# Shaping a nanobody against the protease Prp

A valine sits at the very end of our target chain, offering a binder both a hydrophobic side chain and a backbone to hydrogen-bond with. The target is Prp, a ribosomal processing cysteine protease from Clostridia, and our binder is a nanobody.

Here is the target: MINAEFFSLPTGELIGYRIKGHSDMAESGQDILCAFVSSAAILTANTISEVIKAKADIYDDDGEVYVMIKRSDAVLCKDILEGLKLHLINTEEMYPNNLTVNYTEV

And here is the starting nanobody: QVQLVESGGGLVQAGGSLRLSCAASGFTDRILMYYWYRQAPGKEREWVAAINRKGTFTEYADSVKGRFTISRDNAKNTVYLQMNSLKPEDTAVYYCYVLGRSSYWGQGTQVTVSA

In silico complex, binder last:
């Protein structure tokens, strides 16, 4: 099970995400899904840090990608985060038993 | 069991200082962020400050910037809020909130600032 969690402000504005999980015993479909989700998560993190240059706390280790953007820079990342959210919601519809998308207000 | 215990609240005159503490115990996974929130009577809870696990990422609400400092003691698993130049508008219950594997709230500590 892959868990995608988006962090939001009380206004609904997104400011980050955490994507983690995999099976210790990989099935062919699960391996492809993990790669698909990981690629999107890492592309988003690199765009935030290296292209947009928003101030953020970013980790990519141990099967987890985590991004938390400073609230002052959240507006710079609105579109890329909404894009990742849309992408993962569509993926969840295709793989409802293998990916979940959840939200945590901060 | 995960527990967050806030302390250091009390009554103080305007212009004074207080230091809040939040002791975290029972965590088995990586803590990502520590937050302070506050809630005044009849108001919605509002974010005050944030610090990441390593102490390299700090952020403050505009209303407290320059007056409050969030910090963390790595050895004690404790986060602090140093509150200086306190105003009556800072009167609230202050809550520790920790983002780890799940999100956890403390019980709150009352801060009252008299004119």
């Amino acid at each position: 099970m892959i868990n995608a969690e988006f962090f939001s402000l009380p206004t609904g504005e997104l400011i980050g995400y955490r994507i983690k999980g995999h099976s210790d015993m990989a099935e062919s479909g699960q391996d492809i899904l993990c790669a698909f989700v990981s690629s999107a998560a890492i592309l988003t993190a690199n765009t935030i840090s290296e292209v947009i240059k928003a101030k953020a706390d970013i980790y990519d280790d141990d099967g987890e990608v985590y991004v938390m953007i400073k609230r002052s820079d959240a507006v710079l990342c609105k579109d890329i985060l909404e894009g990742l959210k849309l992408h993962l919601i569509n993926t969840e519809e295709m793989y409802p038993n293998n990916l979940t998308v959840n939200y945590t207000e901060v | 069991q995960v527990q967050l215990v806030e302390s250091g609240g009390g009554l103080v005159q305007a212009g004074g200082s207080l230091r809040l503490s939040c002791a975290a115990s029972g965590f088995t996974d990586r803590i990502l962020m520590y937050y302070w929130y506050r809630q005044a009577p009849g108001k919605e809870r509002e974010w005050v400050a944030a610090i990441n696990r390593k102490g390299t990422f700090t952020e403050y609400a505009d209303s407290v910037k320059g007056r409050f400092t969030i910090s963390r003691d790595n050895a004690k698993n404790t986060v602090y809020l140093q509150m200086n130049s306190l105003k009556p508008e800072d009167t609230a219950v202050y809550y520790c909130y920790v983002l780890g594997r799940s999100s956890y709230w403390g019980q709150g500590t009352q801060v009252t600032v008299s004119a």

Numbering runs sequentially along each chain, without an antibody scheme. Every structure and binding outcome here is a computational estimate, and none has been measured.

That valine, Val106, meets the binder's Tyr35, Tyr37 and Tyr97. The binder's CDR2 lies against target Asp57 and the loop carrying Lys70 and Arg71, while CDR1 and CDR3 reach target strands bearing Phe7, Arg18 and Tyr66. Each round makes replacements in the best design so far, which we call the baseline.

## Round 1: N52K + F57H

We begin with N52K + F57H in CDR2, and predicted affinity is far lower. In the baseline, binder Asn52 hydrogen-bonds to target Asp57, and binder Phe57 rests against target Ala56, Asp57 and Lys70. Lysine might seem a natural partner for aspartate, but it may be too long here, and histidine offers less hydrophobic surface than phenylalanine. The variant cannot be placed reliably, so both explanations remain guesses.

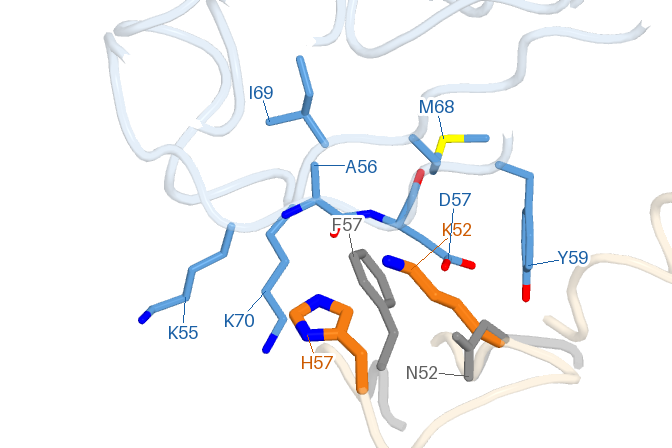
N52K + F57H is laid onto the baseline pose near target Asp57 and Lys70, with old side chains gray, new ones orange and target residues blue. Each close-up shows one of several predicted models, with close polar atoms joined by dashes; the text follows the consensus of the predictions, so the two can differ.

## Round 2: T58I

With T58I, also in CDR2, predicted affinity is higher. Threonine and isoleucine make the same backbone hydrogen bond to target Lys70, so that contact does not explain the gain. Ile58 joins the baseline.

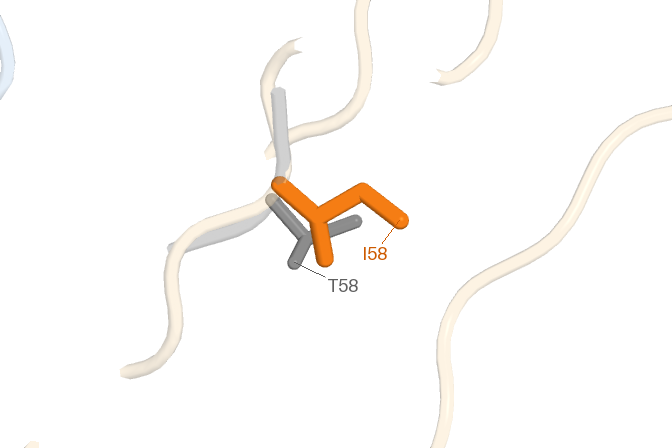
T58I is shown with no target residue near enough to draw.

## Round 3: F57S + L99M

F57S + L99M gives far lower predicted affinity. The baseline's Phe57 spreads across target Ala56, Asp57, Met68, Ile69 and Lys70, and its Leu99, in CDR3, leans on target Phe7. Serine is too small to cover the first patch, making it the likelier culprit, but we have no dependable model of this complex and cannot clear the methionine.

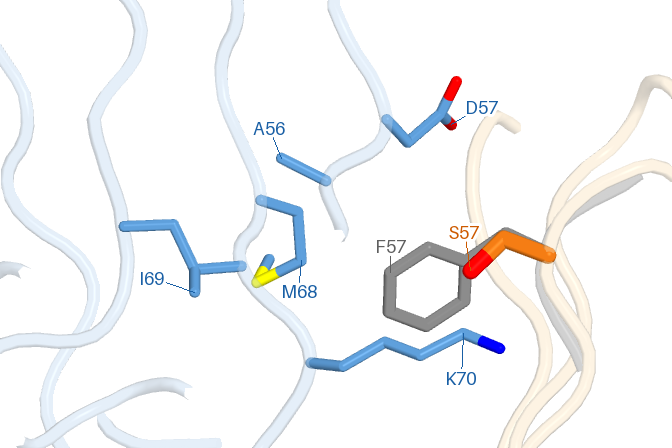
F57S is overlaid on the baseline pose beside target Asp57, Met68 and Lys70.

## Round 4: L32A + L99N + R101F

Next comes L32A + L99N + R101F, for which predicted affinity is much lower. In the baseline, CDR1's Leu32 lies against target Arg18 and Tyr66, Leu99 meets target Phe7, and the backbone of Arg101 bonds to target Arg18. Shortening one leucine and making the other polar plausibly removes hydrophobic packing, though the new pose is uncertain and the effects cannot be separated.

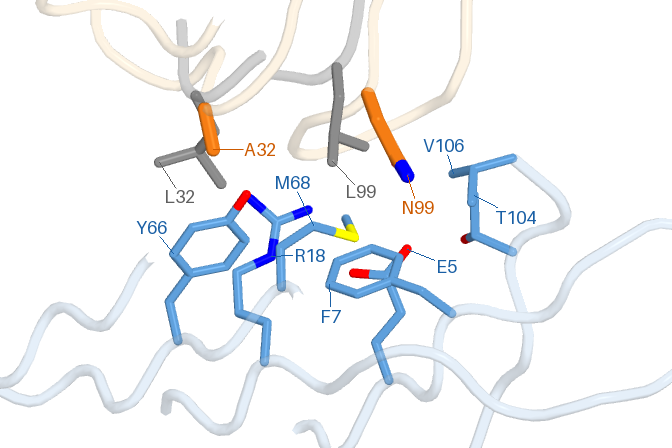
L32A and L99N are superimposed on the baseline pose near target Phe7, Arg18 and Tyr66.

## Round 5: G100S + R101G

For G100S + R101G in CDR3, predicted affinity is higher. Both positions keep their backbone hydrogen bonds to target Arg18, while binder Arg30 loses its bond to target Tyr59. Removing a positive charge near target Arg18 and Lys20 may ease repulsion, or moving the glycine may suit the loop's shape. We carry both replacements forward without knowing which matters.

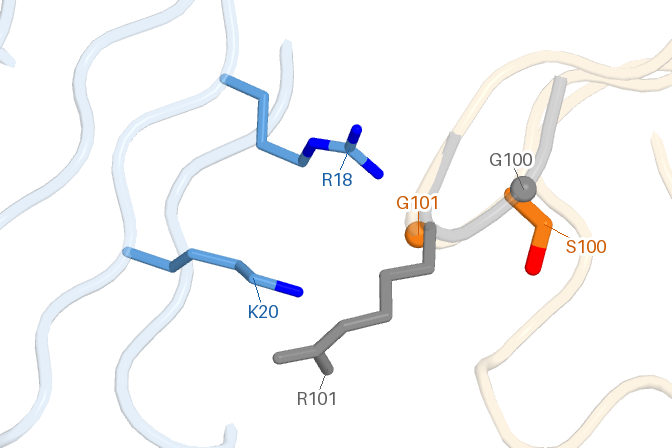
G100S + R101G appears beside target Arg18 and Lys20.

## Round 6: Y35T + I58K + G101S

Y35T + I58K + G101S lowers predicted affinity. In CDR1, Thr35 fails to hold the tyrosine's contact with target Val106. Binder Lys58 keeps the backbone bond to target Lys70, but Ser101 only grazes target Arg18 and Lys20. The binder's Phe57 also slips off target Met68 and Ile69, and its Tyr97 loses a bond to the backbone of target Glu105. Any of these losses could contribute.

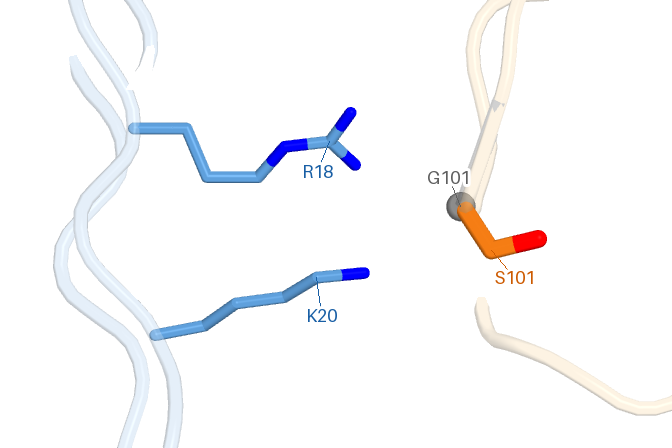
G101S is shown with target Arg18 and Lys20.

## Round 7: Y35V + F57W

When we make Y35V + F57W, predicted affinity is far lower. Again a small residue at binder position 35 loses target Val106, and again Tyr97 lets go of the target's Glu105 backbone, suggesting that the large ring helps organize this corner. Binder Trp57 retains target Asp57, Met68 and Lys70 but gives up Ala56 and Ile69, so its extra bulk may fit poorly. New bonds from binder Arg30 to target Tyr59 and Asp62 evidently do not compensate.

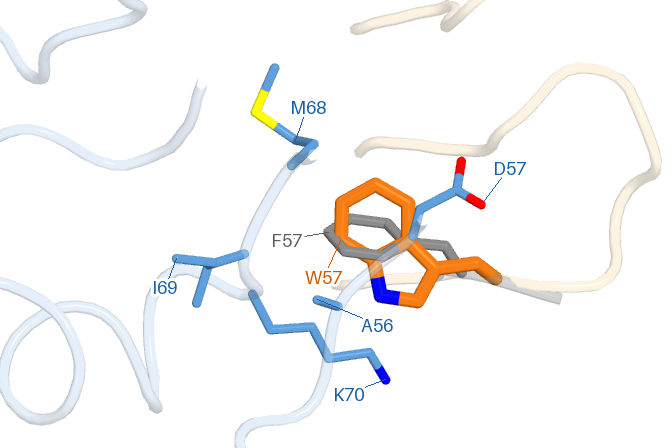
F57W is drawn among target Ala56, Asp57, Met68, Ile69 and Lys70.

## Round 8: L32F + Y35W

L32F + Y35W leaves predicted affinity about the same. Binder Phe32 stays on target Tyr66 and trades Arg18 for Tyr59 and Glu64. Binder Trp35 keeps target Val106 and reaches Met68. CDR1 apparently has room for larger rings, but without a gain the baseline stands.

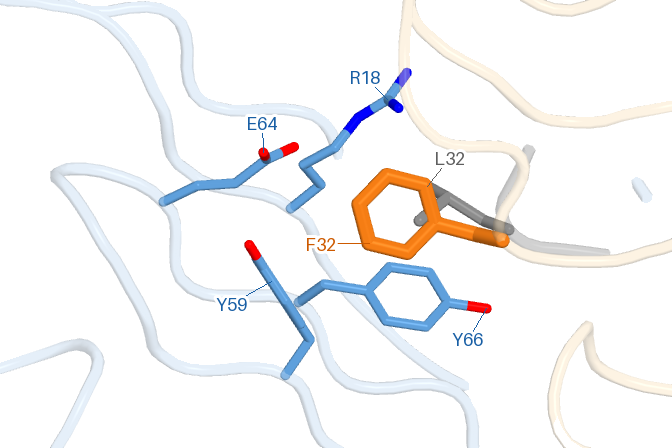
L32F is seen with target Arg18, Tyr59, Glu64 and Tyr66.

## Round 9: F57Y + Y97L

After F57Y + Y97L, predicted affinity is essentially unchanged. Binder Tyr57 preserves most of the phenylalanine's packing and adds a hydrogen bond to the backbone of target Ile69. In CDR3, Leu97 rests on target Val106 but has no hydroxyl for the Glu105 backbone, and binder Ser100 and Gly101 lose their bonds to target Arg18. Gains and losses may cancel, and we keep neither replacement.

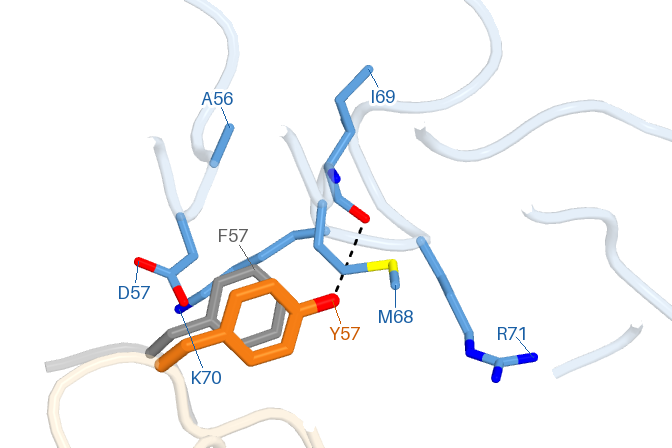
F57Y appears alongside target Asp57, Met68, Ile69 and Lys70.

## Round 10: Y35W

Now we take Y35W alone, and predicted affinity holds about level. The tryptophan covers target Val106 and Met68, and the binder's framework Tyr37 gains a hydrogen bond to target Arg71. Either large aromatic seems to serve at position 35, and added contacts need not raise predicted affinity. Tyr35 stays.

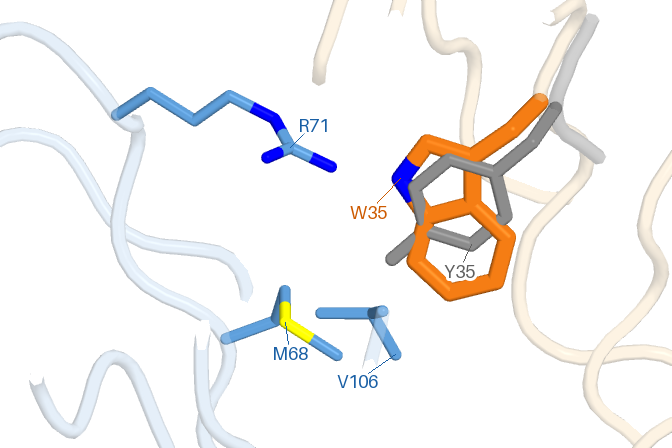
Y35W is shown near target Met68, Arg71 and Val106.

## Round 11: G101A

G101A makes no clear difference to predicted affinity. Alanine keeps the hydrogen bond to target Arg18, which uses the binder's backbone and seems to tolerate an added methyl group. Binder Arg30 regains its bond to target Tyr59, but the baseline remains as it is.

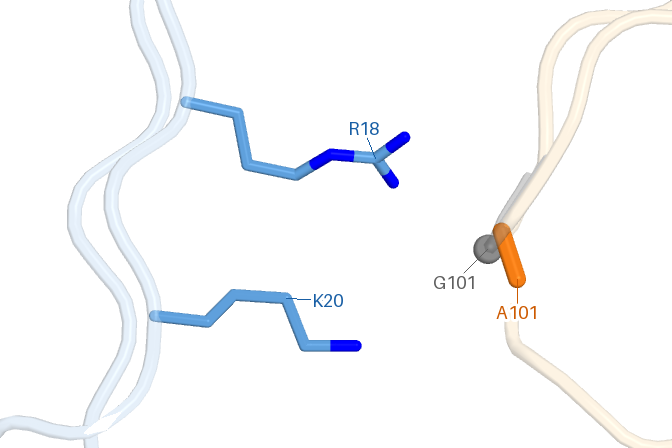
G101A is drawn next to target Arg18 and Lys20.

## Round 12: N52W + I58R + S102N

With N52W + I58R + S102N, predicted affinity is much lower. The baseline's Asn52 bonds to target Asp57, its Ile58 backbone bonds to target Lys70, and its Ser102 just brushes target Arg18. No trustworthy pose emerges for the variant. Tryptophan may crowd the aspartate, and arginine may be unwelcome near the target's positive loop, but neither idea is tested alone.

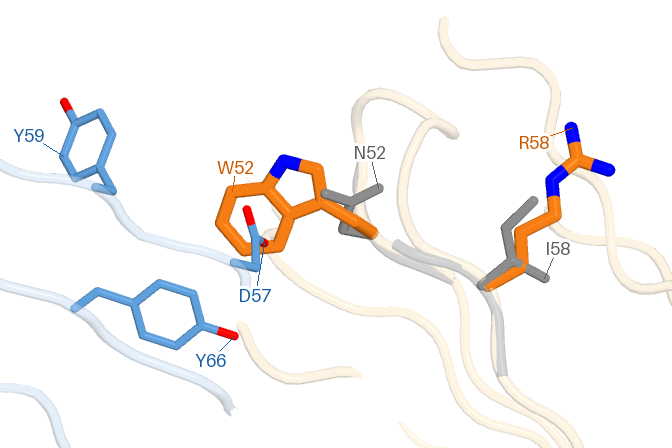
N52W and I58R are laid onto the baseline pose with target Asp57, Tyr59 and Tyr66.

## Round 13: Y34T + R53Q + T56D

Y34T + R53Q + T56D, spanning CDR1 and CDR2, gives higher predicted affinity. None of the old residues touches the target steadily, and neither does Thr34 or Gln53. Binder Asp56 even sits near target Asp57, where we would expect repulsion, so the local contacts do not explain the result.

Elsewhere, binder Tyr37 gains a hydrogen bond to target Arg71, and binder Glu59 gains one to target Ser72. Perhaps the nanobody settles a little differently. All three replacements enter the baseline.

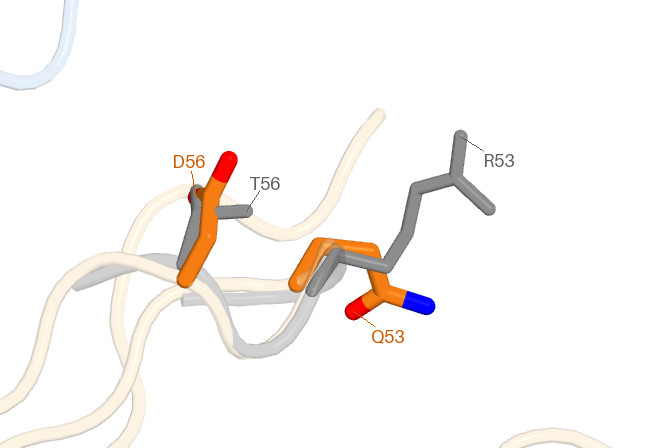
R53Q and T56D are shown with no target residue close enough to include.

## Round 14: L32Y + I58D

For L32Y + I58D, predicted affinity stays roughly where it is. Binder Tyr32 keeps the leucine's contacts with target Arg18 and Tyr66 and adds a hydrogen bond to Glu64. The backbone of binder Asp58 bonds to target Lys70, which Ile58 now only skims. New polar contacts may merely repay the cost of displacing water, and we retain the baseline.

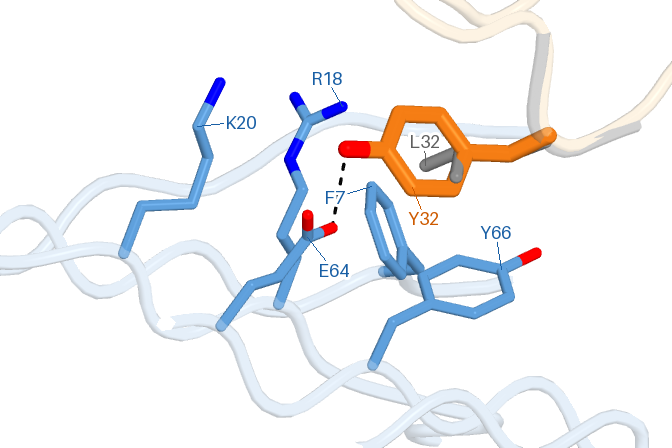
L32Y appears with target Arg18, Glu64 and Tyr66.

## Round 15: D56Y + Y97H + S100G

D56Y + Y97H + S100G yields lower predicted affinity. Binder Tyr56 replaces the like-charge pairing with packing and a hydrogen bond to target Asp57, which looks helpful. But His97 scarcely reaches target Glu105 and Val106, both of which Tyr97 holds. Binder Gly100 keeps its bond to target Arg18, while Gly101 loses its own and Tyr37 releases target Arg71. A looser hold on the target's chain end may outweigh the new contacts.

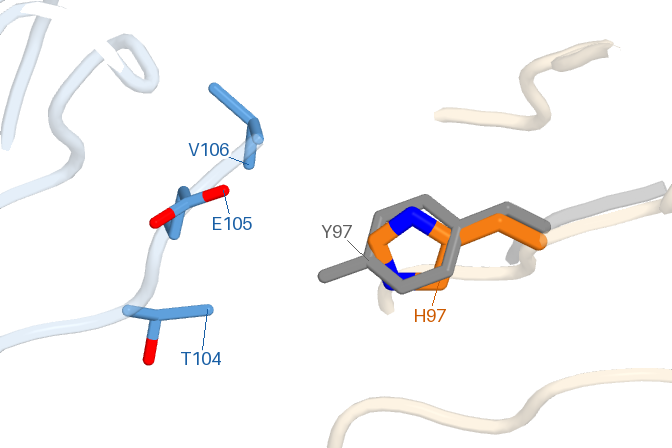
Y97H is seen beside target Thr104, Glu105 and Val106.

## Round 16: S103G

With S103G in CDR3, predicted affinity is about unchanged. The serine's faint contact with target Thr104 disappears. Binder Asp29 gains salt bridges to target Arg18 and Lys20, while Ser100 and Gly101 lose their bonds to that arginine and binder Arg30 comes close to its like charge. Binder Tyr37 also stops packing against target Val106. These shifts appear to balance, and Ser103 stays.

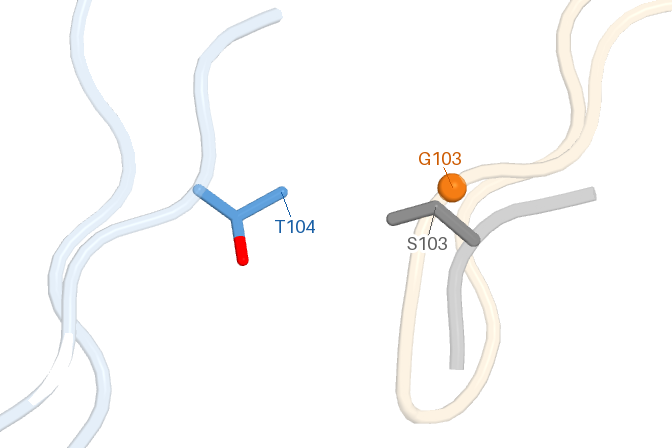
S103G is shown next to target Thr104.

## What this target wants from a binder

The best design comes from round 13 and carries Y34T + R53Q + T56D + T58I + G100S + R101G. Its predicted affinity is far higher than the starting nanobody's, and its interface is modelled with confidence.

Here is its sequence: QVQLVESGGGLVQAGGSLRLSCAASGFTDRILMTYWYRQAPGKEREWVAAINQKGDFIEYADSVKGRFTISRDNAKNTVYLQMNSLKPEDTAVYYCYVLSGSSYWGQGTQVTVSA

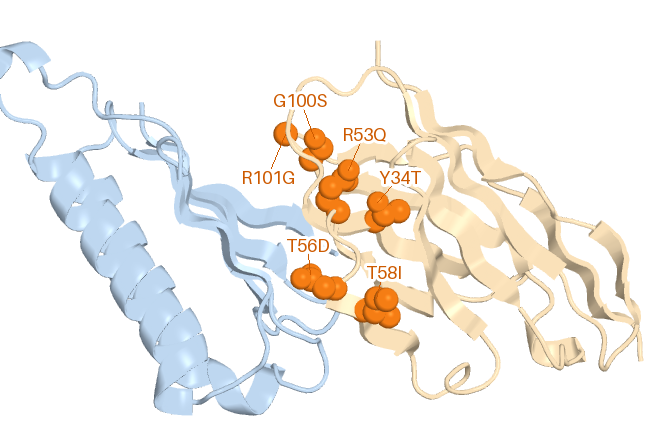
The whole final complex shows the target in pale blue and the binder in pale orange, with side chains that differ from the start as orange spheres.

The predictions favor large aromatics around target Val106, supplied here by binder Tyr35, Tyr37 and Tyr97. Tryptophan also serves at 35, and leucine at 97 is tolerated alongside F57Y.

In CDR2, they favor a compact, polar Asn52 against target Asp57 and a phenylalanine-sized ring at binder position 57. Binder Trp47 and Glu59, never varied, engage the target's Arg71 loop. On the strands, the favored design sets binder Leu99 against target Phe7 and binder Leu32 against target Tyr66, where an aromatic also fits. Small, uncharged residues suit binder positions 100 and 101, beside target Arg18.

The predictions argue against shrinking binder positions 35 or 57, putting long or bulky residues at 52, or adding positive charge at 58, although each warning comes from combined replacements. Overall, they favor keeping the aromatic and leucine contacts intact while adjusting the residues around them.